# Dressing three helices against an 8-oxo-dGTP diphosphatase

The target is an 8-oxo-dGTP diphosphatase from Planctomycetota, a member of an enzyme family that clears an oxidized nucleotide before it can enter DNA. The chain shown may be one domain of it.

Target sequence: MPATIAAVAIARTGPSGRPEWLVAQRLPAATFGGFWEWPGGKVEPGESGAQAAARELFEEVGVRVAALDLRPVGTPLHAGPIVLELFWTMAPRDAAPRAIGCAQVRWVQASELVGLTFPPANAPLTERIVALDRLITS

The binder is a 77-residue minibinder, and this is the first baseline.

Starting design: MDLEELVKKAQYRQTKAQVKVALDKGNEKKVEEMKQMLLKGIREARKNPGDPDVIYFDEEDAREMFKKILEDLEKER

The two are predicted to dock like this:
Amino acid sequence: MPATIAAVAIARTGPSGRPEWLVAQRLPAATFGGFWEWPGGKVEPGESGAQAAARELFEEVGVRVAALDLRPVGTPLHAGPIVLELFWTMAPRDAAPRAIGCAQVRWVQASELVGLTFPPANAPLTERIVALDRLITS
Amino acid sequence: MDLEELVKKAQYRQTKAQVKVALDKGNEKKVEEMKQMLLKGIREARKNPGDPDVIYFDEEDAREMFKKILEDLEKER
Repeated sequence: MPATIAAVAIARTGPSGRPEWLVAQRLPAATFGGFWEWPGGKVEPGESGAQAAARELFEEVGVRVAALDLRPVGTPLHAGPIVLELFWTMAPRDAAPRAIGCAQVRWVQASELVGLTFPPANAPLTERIVALDRLITS
Repeated sequence: MDLEELVKKAQYRQTKAQVKVALDKGNEKKVEEMKQMLLKGIREARKNPGDPDVIYFDEEDAREMFKKILEDLEKER
């Protein structure tokens, strides 16, 4: 049975009027410590991918989103026994992300993503968010 | 198609863009730092077999990718 990993990109309208995306930096002691990532983790028994993504977002950065509001970003990525699902939503107006399960959090424009280093498995996810940002801003 | 190839292609594109920015600023030390950080992350992740972070991207892949990126950027000058 494939193990499923679910990640979520939440957006806000930044001061310039352009979308900004929330990224988290892994703790120094973690695998790929100091690299950036999309909040996420393993889907637990009895959970959907969207539910796991919402749960992981809250655990890592303290932002609550409804799993029902999460939208898929493309189709699931299959890597042997591993399935990666990516979701997105607009952040709640009052969202105040904190570094709970990570070293820090940042709101970044898509153009800034090129300056951040992600683990290789995150690379396709980041490309999907860049593509989504272009659709939103066009 | 082959998801291993998708990961390698995405990693190549993103890393090449970062290396180009560093080299445009004359910062070859940053490029070496990027390479060593990636290799370290891969080594640490491989201590946990089945870790999705590195299933399809090992140390040889990283070294070959940086070599190819530097070659490709030189041709584009």

Three binder helices do most of the work. Helix 1 runs along the target's 114–127 region, with Gln14 and Gln18 hydrogen-bonding to target backbone, Arg13 in a salt bridge with the target's Glu127, and Leu3 reaching the target strand at Leu77, His78 and Ala79. Helix 2 covers the target's Phe32 and Phe35 with Ile42, Ala45 and Met37, while Leu38 meets Pro120. Helix 3 places Pro52 on Ile5, Ile55 on Ile82 and Tyr56 on Ala79, and its Asp53 pairs with the target's Arg26.

All structures and effects here come from a structure prediction model, not from measurement, and real binding may differ. Each design is compared with the current baseline, which changes only when a design ranks higher.

## 1. Positions 14, 18 and 37

What happens with p.Gln14Leu + p.Gln18Arg on helix 1 and p.Met37Asn on helix 2?

Prediction: this design ranks lower, so the baseline stays. Leu14 loses the hydrogen bond to the backbone of the target's Ala123, though it still covers Ala123 and Thr126 and adds Glu127. Arg18 trades hydrogen bonds to the backbone of Val114 and Leu116 for one with Thr117. Asn37 still meets Phe35, but a polar side chain probably suits that aromatic ring less well than methionine. The three effects cannot be separated here.

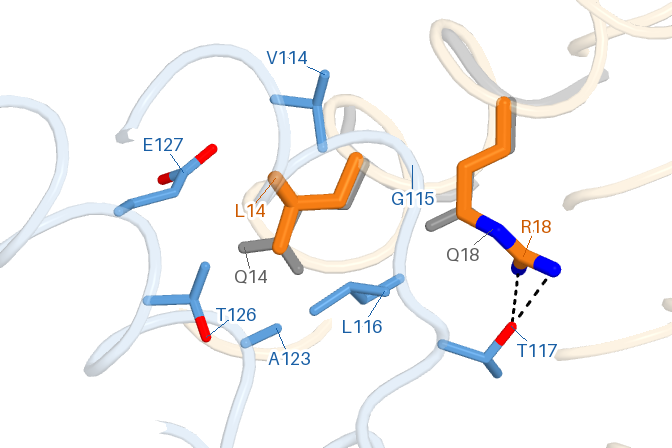
Close-up of p.Gln18Arg and p.Gln14Leu, with old side chains in gray, new ones in orange and target residues, including Val114, Thr117 and Ala123, in blue. Only one of the repeated predictions is pictured each time, with dashes for its possible hydrogen bonds; the discussion ignores those that don't recur across predictions.

## 2. Positions 18 and 37

Does the picture change if Gln14 is left alone, and only p.Gln18Arg + p.Met37Asn are made?

Prediction: the baseline holds again, as this design also ranks lower. Arg18 touches the target's Gly115 and Thr117 and hydrogen-bonds with Thr117, but gives up both of glutamine's backbone hydrogen bonds. Asn37 now only grazes Phe35, which fits the idea that a polar residue is a weak partner for that ring. Leu14 is therefore not needed to produce a lower rank.

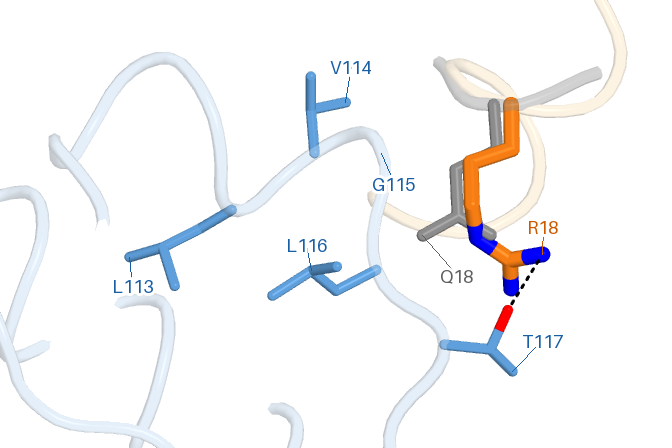
Close-up of p.Gln18Arg beside the target's Val114, Gly115, Leu116 and Thr117.

## 3. Positions 3 and 11

Helix 1 meets the target's Leu77, His78 and Ala79 through Leu3, and Pro120 through Gln11. What do p.Leu3Arg + p.Gln11Phe do?

Prediction: the design ranks much lower, and the baseline is kept. The model no longer places the binder with confidence, so there are no new contacts to interpret. One plausible reason is that Arg3 puts a charge where leucine had met a largely nonpolar patch. Phe11 could contribute as well, and nothing here separates the two.

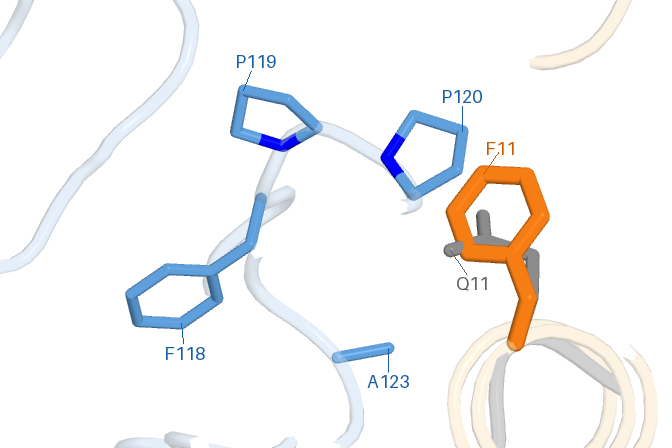
Close-up of p.Gln11Phe, laid onto the earlier design's pose, near the target's Pro119, Pro120 and Ala123.

## 4. Positions 18, 37 and 42

Now p.Ile42Leu, on helix 2 facing the target's Phe32, joins p.Gln18Arg + p.Met37Asn. Does it matter?

Prediction: the design ranks level with the baseline, which stays in place. Arg18 reaches Val114, Gly115 and Thr117 and hydrogen-bonds with Thr117; Asn37 meets Phe35; Leu42 covers Phe32 just as isoleucine did. The useful comparison is with the previous design, which differs only by lacking Leu42 and ranks below the baseline. Leucine at 42 therefore appears to help in this setting, though its listed contact is unchanged.

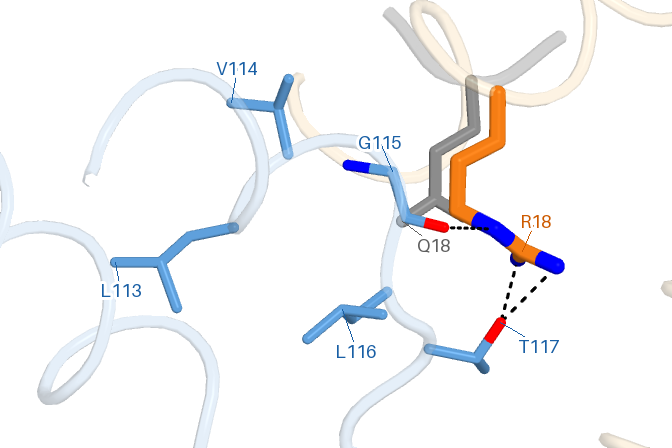
Close-up of p.Gln18Arg with the target's Val114, Gly115, Leu116 and Thr117 around it.

## 5. Positions 11 and 14

Both residues lie on helix 1, over the target's 120–126 stretch. What if both glutamines become nonpolar, as p.Gln11Met + p.Gln14Leu?

Prediction: this design ranks higher and becomes the new baseline, carrying Met11 and Leu14 forward. Met11 keeps Pro120 and adds Ala123. Leu14 loses its hydrogen bond to the backbone of Ala123 but gains Val114 and Glu127 alongside Ala123 and Thr126. Elsewhere, Gln18 picks up Gly115, Asp53 picks up Thr31 and Ile55 picks up Ala121. The broader nonpolar contact probably outweighs the lost hydrogen bond, but the share owed to each mutation is unknown.

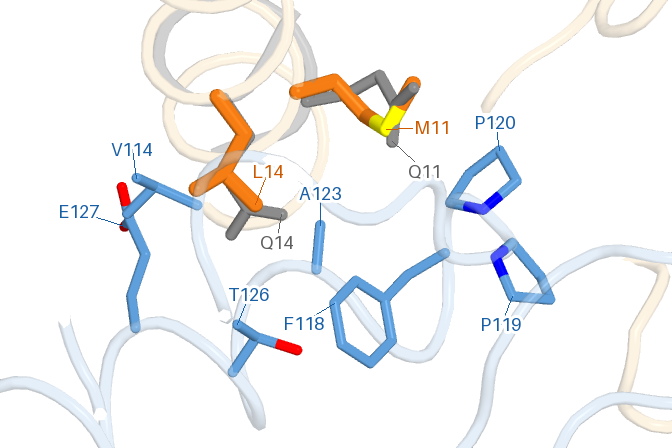
Close-up of p.Gln14Leu and p.Gln11Met near the target's Val114, Pro120, Ala123 and Thr126.

## 6. Positions 42, 56 and 75

Here p.Ile42Leu returns on helix 2, with p.Tyr56Leu on helix 3 and p.Lys75Ala on helix 4, which lies away from the target. Where does the combination land?

Prediction: it ranks much higher, and all three mutations join the baseline. Leu42 still covers the target's Phe32. Leu56 only grazes Ala79 and Ala121, where tyrosine had sat firmly on Ala79, and residue 75 has no lasting contact before or after. Nearby, Asp53 exchanges its salt bridge with Arg26 and its contact with Thr31 for Pro120 and a hydrogen bond to the backbone of Ala121. Pro52 gains Ile82, while Ile55 loses Ala121. These modest shifts do not fully explain so large a gain.

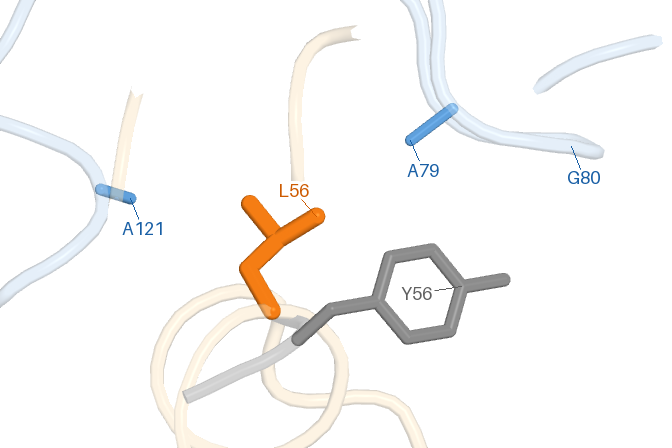
Close-up of p.Tyr56Leu near the target's Ala79, Gly80 and Ala121.

## 7. Positions 4, 18 and 48

Can the new baseline take more charge, with p.Glu4Lys + p.Gln18Arg on helix 1 and p.Asn48Asp in a loop?

Prediction: there is no real change in rank, so none of the three is carried forward. Lys4 brushes the target's Ala79 as glutamate did, and residue 48 stays free of the target. Arg18 again swaps hydrogen bonds to the backbone of Val114 and Leu116 for one with Thr117, while keeping Gly115. An even exchange of polar contacts at 18 would fit the level result.

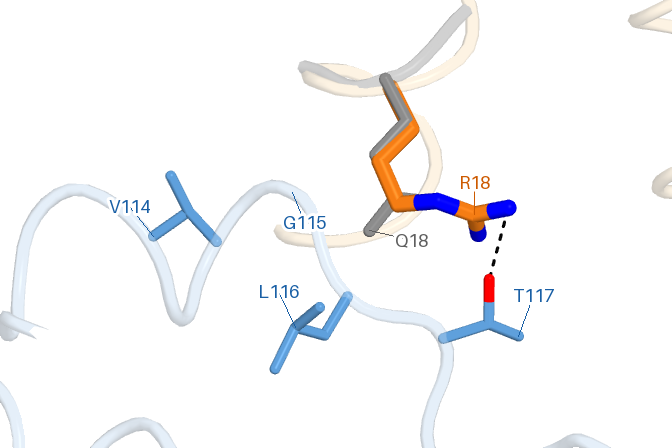
Close-up of p.Gln18Arg by the target's Val114, Gly115, Leu116 and Thr117.

## 8. Positions 14, 15 and 56

Suppose p.Leu14Gln + p.Thr15Phe are made on helix 1 and p.Leu56Phe on helix 3. Is that a step up or down?

Prediction: neither, as the design ranks about level and the baseline stands. Gln14 leaves the target's Val114, Ala123 and Thr126 for Thr117 and Phe118, with a hydrogen bond to the backbone of Phe118. Phe15 gains Thr117, and Phe56 meets Ala79 and Ala121 more firmly than leucine did. Asp53 recovers its salt bridge with Arg26, but Leu38 loses Pro120. Gains and losses may simply cancel.

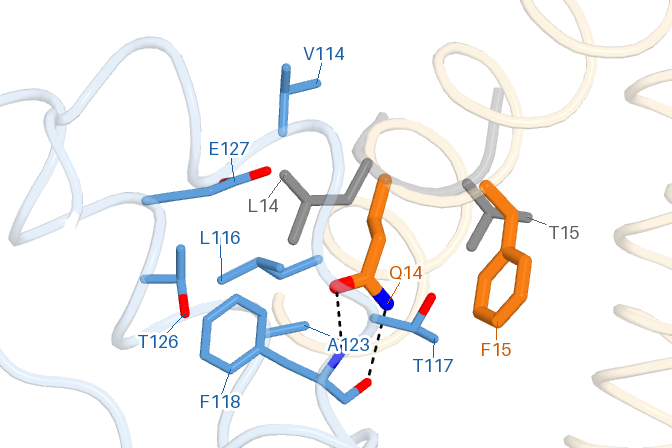
Close-up of p.Leu14Gln and p.Thr15Phe near the target's Val114, Thr117, Phe118 and Ala123.

## 9. Positions 6 and 13

On helix 1, Leu6 barely reaches the target's Leu77 and Pro124, while Arg13 pairs with Glu127. What follows from p.Leu6Tyr + p.Arg13Leu?

Prediction: a much lower rank, with the baseline unchanged. Tyr6 looks productive by itself: it covers the target's Leu77, Pro124 and Arg128 and hydrogen-bonds with Glu127. Leu13, however, has no lasting contact, and the salt bridge is gone. Leu14 also loses Val114, and Pro52 loses Ile82. Losing the charge pair is a likely part of the cost, though Tyr6 cannot be cleared of blame.

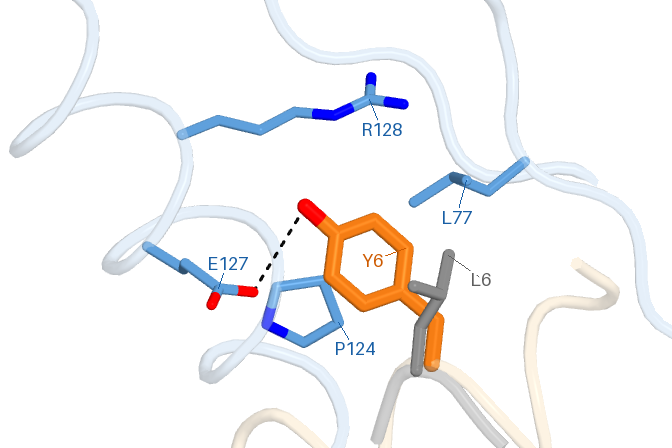
Close-up of p.Leu6Tyr among the target's Leu77, Pro124, Glu127 and Arg128.

## 10. Positions 3, 52 and 57

How does the baseline respond to larger side chains: p.Leu3Phe on helix 1, p.Pro52Leu on helix 3 and p.Phe57Trp in the loop after it?

Prediction: the design ranks lower, and the baseline keeps its smaller residues. Phe3 adds the target's Ala121 and Pro124 to Leu77, Ala79 and Leu84, but loses His78, including a backbone-to-backbone hydrogen bond. Leu52 adds Ala121 to Ile82, and Trp57 stays on Pro120. Meanwhile, Ile55 loses Ile82. The added bulk may disturb neighboring contacts, but no single mutation can be held responsible.

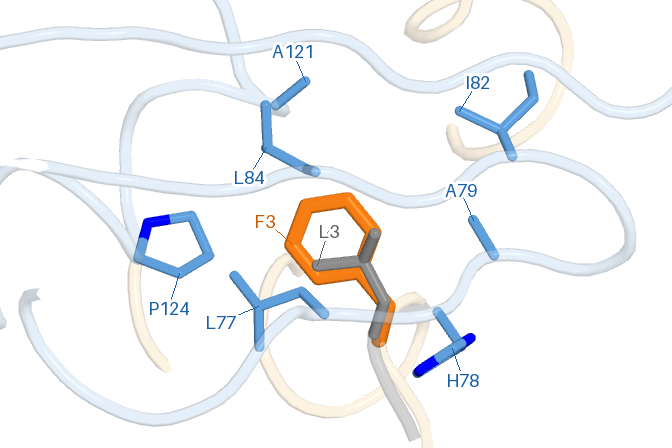
Close-up of p.Leu3Phe near the target's Leu77, His78, Ala79, Leu84 and Pro124.

## 11. Positions 2 and 53

Is one acid as good as another at position 53 of helix 3? The design pairs p.Asp53Glu with p.Asp2Leu, near the binder's start.

Prediction: it ranks lower, so Asp2 and Asp53 remain in the baseline. Glu53 forms a salt bridge with the target's Arg26 and touches Ala121, but gives up Phe32, Pro120 and the hydrogen bond to the backbone of Ala121. Leu2 loses aspartate's faint contact with His78. Glutamate has the same charge but is longer, which may suit this spot less well.

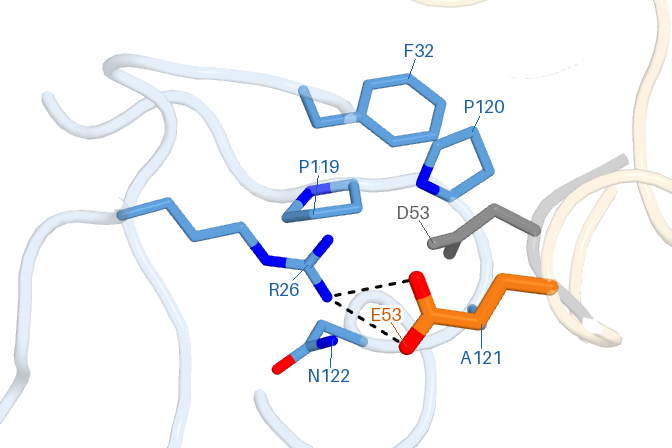
Close-up of p.Asp53Glu near the target's Arg26, Phe32, Pro120 and Ala121.

## 12. Positions 11, 37 and 56

What if tryptophan goes onto two helices at once, as p.Met11Trp + p.Met37Trp, with p.Leu56Gln on helix 3?

Prediction: the rank drops a long way, and the baseline is untouched. The binder's placement becomes too uncertain to read any contacts. Before the change, Met11 covered the target's Pro120 and Ala123, Met37 covered Phe35, and Leu56 brushed Ala79 and Ala121. Two bulky rings may be more than these sites can hold, but the polar Gln56 is also a suspect.

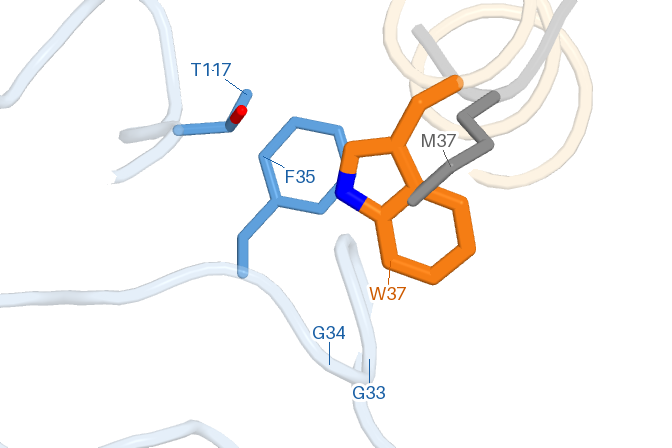
Close-up of p.Met37Trp near the target's Gly33, Gly34, Phe35 and Thr117.

## 13. Positions 44 and 53

Can position 53 do without its charge? This design makes p.Asp53Leu on helix 3 and p.Glu44Ala on helix 2.

Prediction: the two designs rank about equal, and the baseline is retained. Leu53 loses the target's Phe32, Pro120 and the hydrogen bond to the backbone of Ala121, but meets Ile5 and still touches Ala121. Ala44 drops a faint contact with Thr31. Nearby, the backbone of binder Gly50 hydrogen-bonds with the target's Lys42, and Pro52 gains Ala3 and Lys42. New nonpolar contact may offset the lost polar one.

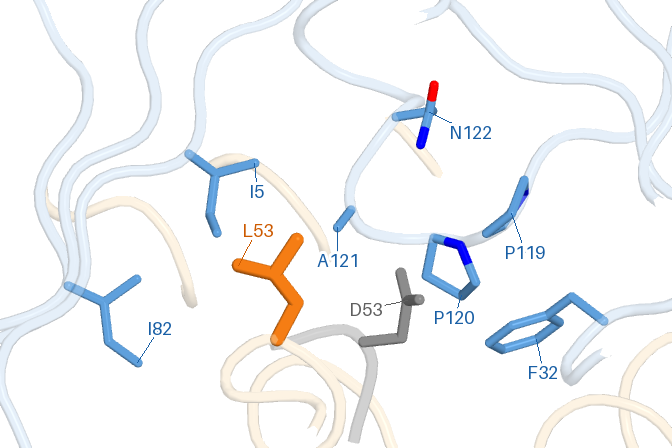
Close-up of p.Asp53Leu near the target's Ile5, Phe32, Pro120 and Ala121.

## 14. Positions 18 and 52

Arginine comes back at position 18 of helix 1, this time with p.Pro52Val at the start of helix 3. How does p.Gln18Arg + p.Pro52Val fare?

Prediction: it ranks higher, and both Arg18 and Val52 enter the baseline. Val52 covers the target's Ile5 as well as Ile82, where proline had only Ile82. Arg18 makes its familiar exchange, hydrogen-bonding with Thr117 instead of the backbone of Val114 and Leu116. A small nonpolar side chain plausibly suits the two isoleucines. Arg18 brought no gain in earlier combinations, which hints at Val52 without proving its role.

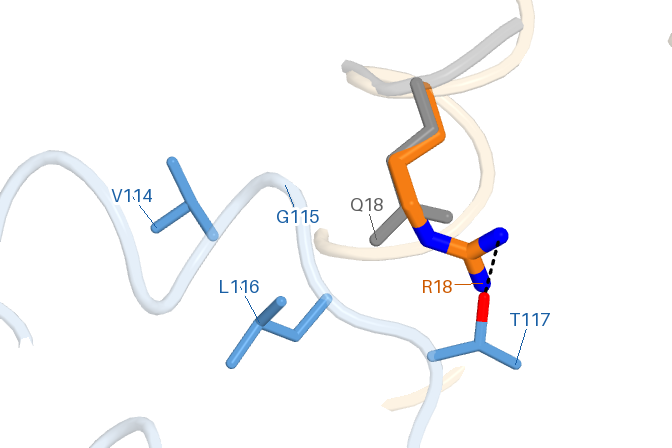
Close-up of p.Gln18Arg near the target's Val114, Gly115, Leu116 and Thr117.

## 15. Positions 14, 55 and 56

How much does the exact shape of a nonpolar residue matter? The test is p.Leu14Ile on helix 1 with p.Ile55Val + p.Leu56Met on helix 3.

Prediction: quite possibly a lot, since the design ranks much lower and the baseline stays. Ile14 keeps all of leucine's partners: the target's Val114, Ala123, Thr126 and Glu127. Val55 loses Ile82 altogether, and Met56 only grazes Ala79 and Ala121, where leucine held Ala121 firmly. Valine is smaller than isoleucine, which may explain the lost contact, but the three mutations are not separated.

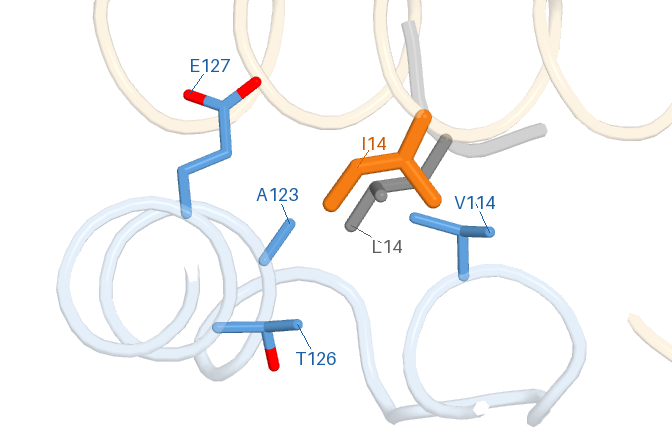
Close-up of p.Leu14Ile near the target's Val114, Ala123, Thr126 and Glu127.

## 16. Positions 7, 27 and 37

What is the effect of trimming helix 1 with p.Val7Ala, while adding p.Asn27Asp in a loop and p.Met37Asn on helix 2?

Prediction: next to none, as the design ranks about level and the baseline is kept. Ala7 holds the target's Pro124 but loses Pro120, as expected for a smaller side chain. Asp27 has no lasting contact, like the asparagine before it. Asn37 remains on Phe35, now joined by Leu38, while Ala45 loses Phe32.

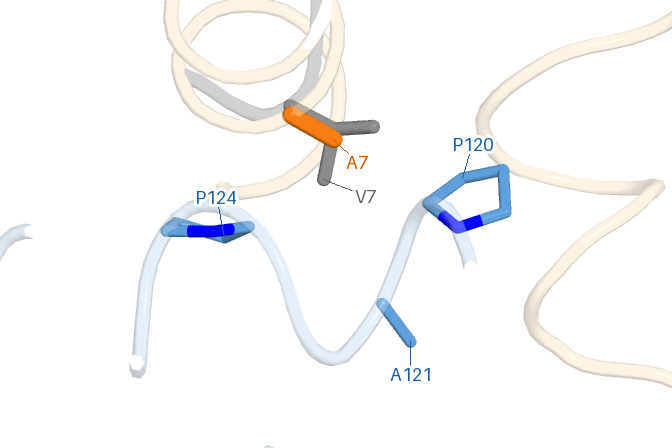
Close-up of p.Val7Ala near the target's Pro120, Ala121 and Pro124.

## 17. Positions 4 and 45

Would more nonpolar surface help, with p.Glu4Leu on helix 1 and p.Ala45Met on helix 2?

Prediction: no, this design ranks lower and the baseline carries on. Both new residues do gain contact: Leu4 sits on the target's Ala79, and Met45 covers Thr31 as well as Phe32. Yet Asp53 loses Pro120 and its hydrogen bond to the backbone of Ala121, and Ile55 loses Ile82, while Asp51 gains Lys42. The larger Met45 may shift helix 3 off its preferred contacts, though Leu4 could share the cost.

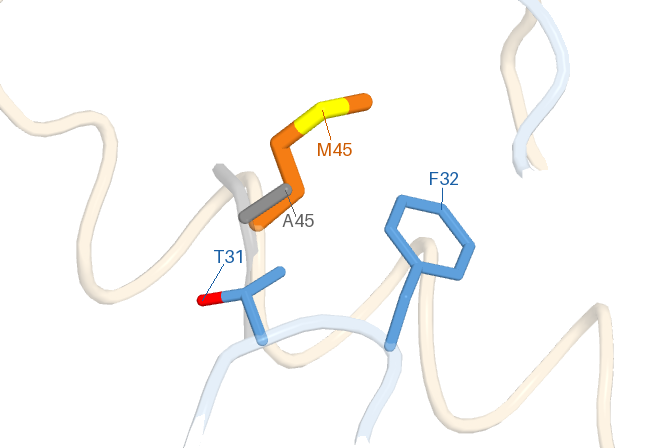
Close-up of p.Ala45Met near the target's Thr31 and Phe32.

## 18. Positions 18 and 37

Can an aromatic ring replace the arginine on helix 1? The design is p.Arg18Tyr, with p.Met37Val on helix 2.

Prediction: it ranks much lower, leaving the baseline as it was. Tyr18 touches the target's Val114 and Gly115 but loses Thr117 and the hydrogen bond there. Val37 keeps Phe35 and adds Thr117. Farther away, Leu3 loses its backbone hydrogen bond with His78, Leu14 loses Val114 and Ile55 loses Ile82. Tyrosine lacks arginine's charge and reach, which may matter, but Val37 is not ruled out.

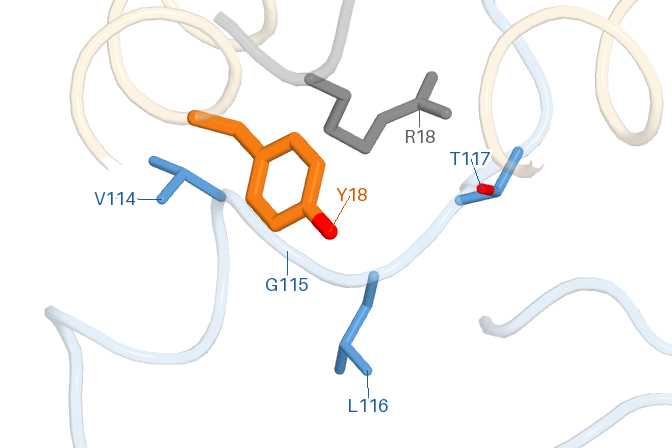
Close-up of p.Arg18Tyr near the target's Val114, Gly115, Leu116 and Thr117.

## The best design, and what this target wants

The best design overall is the baseline set by p.Gln18Arg + p.Pro52Val. It differs from the start by p.Gln11Met, p.Gln14Leu, p.Gln18Arg, p.Ile42Leu, p.Pro52Val, p.Tyr56Leu and p.Lys75Ala, and ranks much higher than the start.

Final design: MDLEELVKKAMYRLTKARVKVALDKGNEKKVEEMKQMLLKGLREARKNPGDVDVILFDEEDAREMFKKILEDLEAER

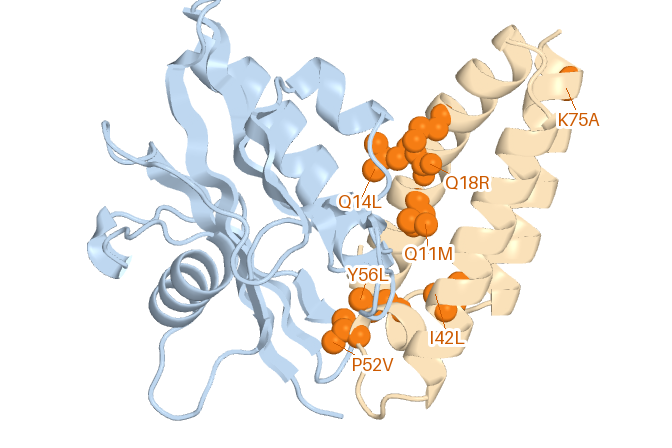
The whole final complex, with the target in pale blue, the binder in pale orange and the side chains that differ from the start as orange spheres.

On helix 1, the predictions favor leucine at 3, against the target's Leu77–Ala79 strand, and medium-sized nonpolar residues at 11 and 14, over Pro120 and Ala123. Position 14 is forgiving, since glutamine ranked level in one combination. Arg13 is worth keeping for its salt bridge with Glu127. Position 18 accepts glutamine or arginine, both of which hydrogen-bond with the target; the one design with tyrosine ranked much lower.

On helix 2, leucine at 42 has the clearest support, from two designs that differ only there. Methionine at 37 suits Phe35, and no replacement ranked higher. Alanine at 45 leaves room near Phe32.

On helix 3, small nonpolar valine at 52 looks favorable between Ile5 and Ile82. Isoleucine at 55 deserves protection: every design in which it lost Ile82 ranked lower. Leucine at 56 sits in the best design, and phenylalanine ranked level. At 53, aspartate's hydrogen bond to the backbone of Ala121 seems useful but not essential, as leucine ranked level. The salt bridge with Arg26 is a poor guide, because the design that lost it ranked much higher.

The predictions advise against arginine at 3, large aromatic rings at 11, and added bulk that costs helix 3 its contacts. Most of these mutations were made together, so each lesson is a lead to test on its own.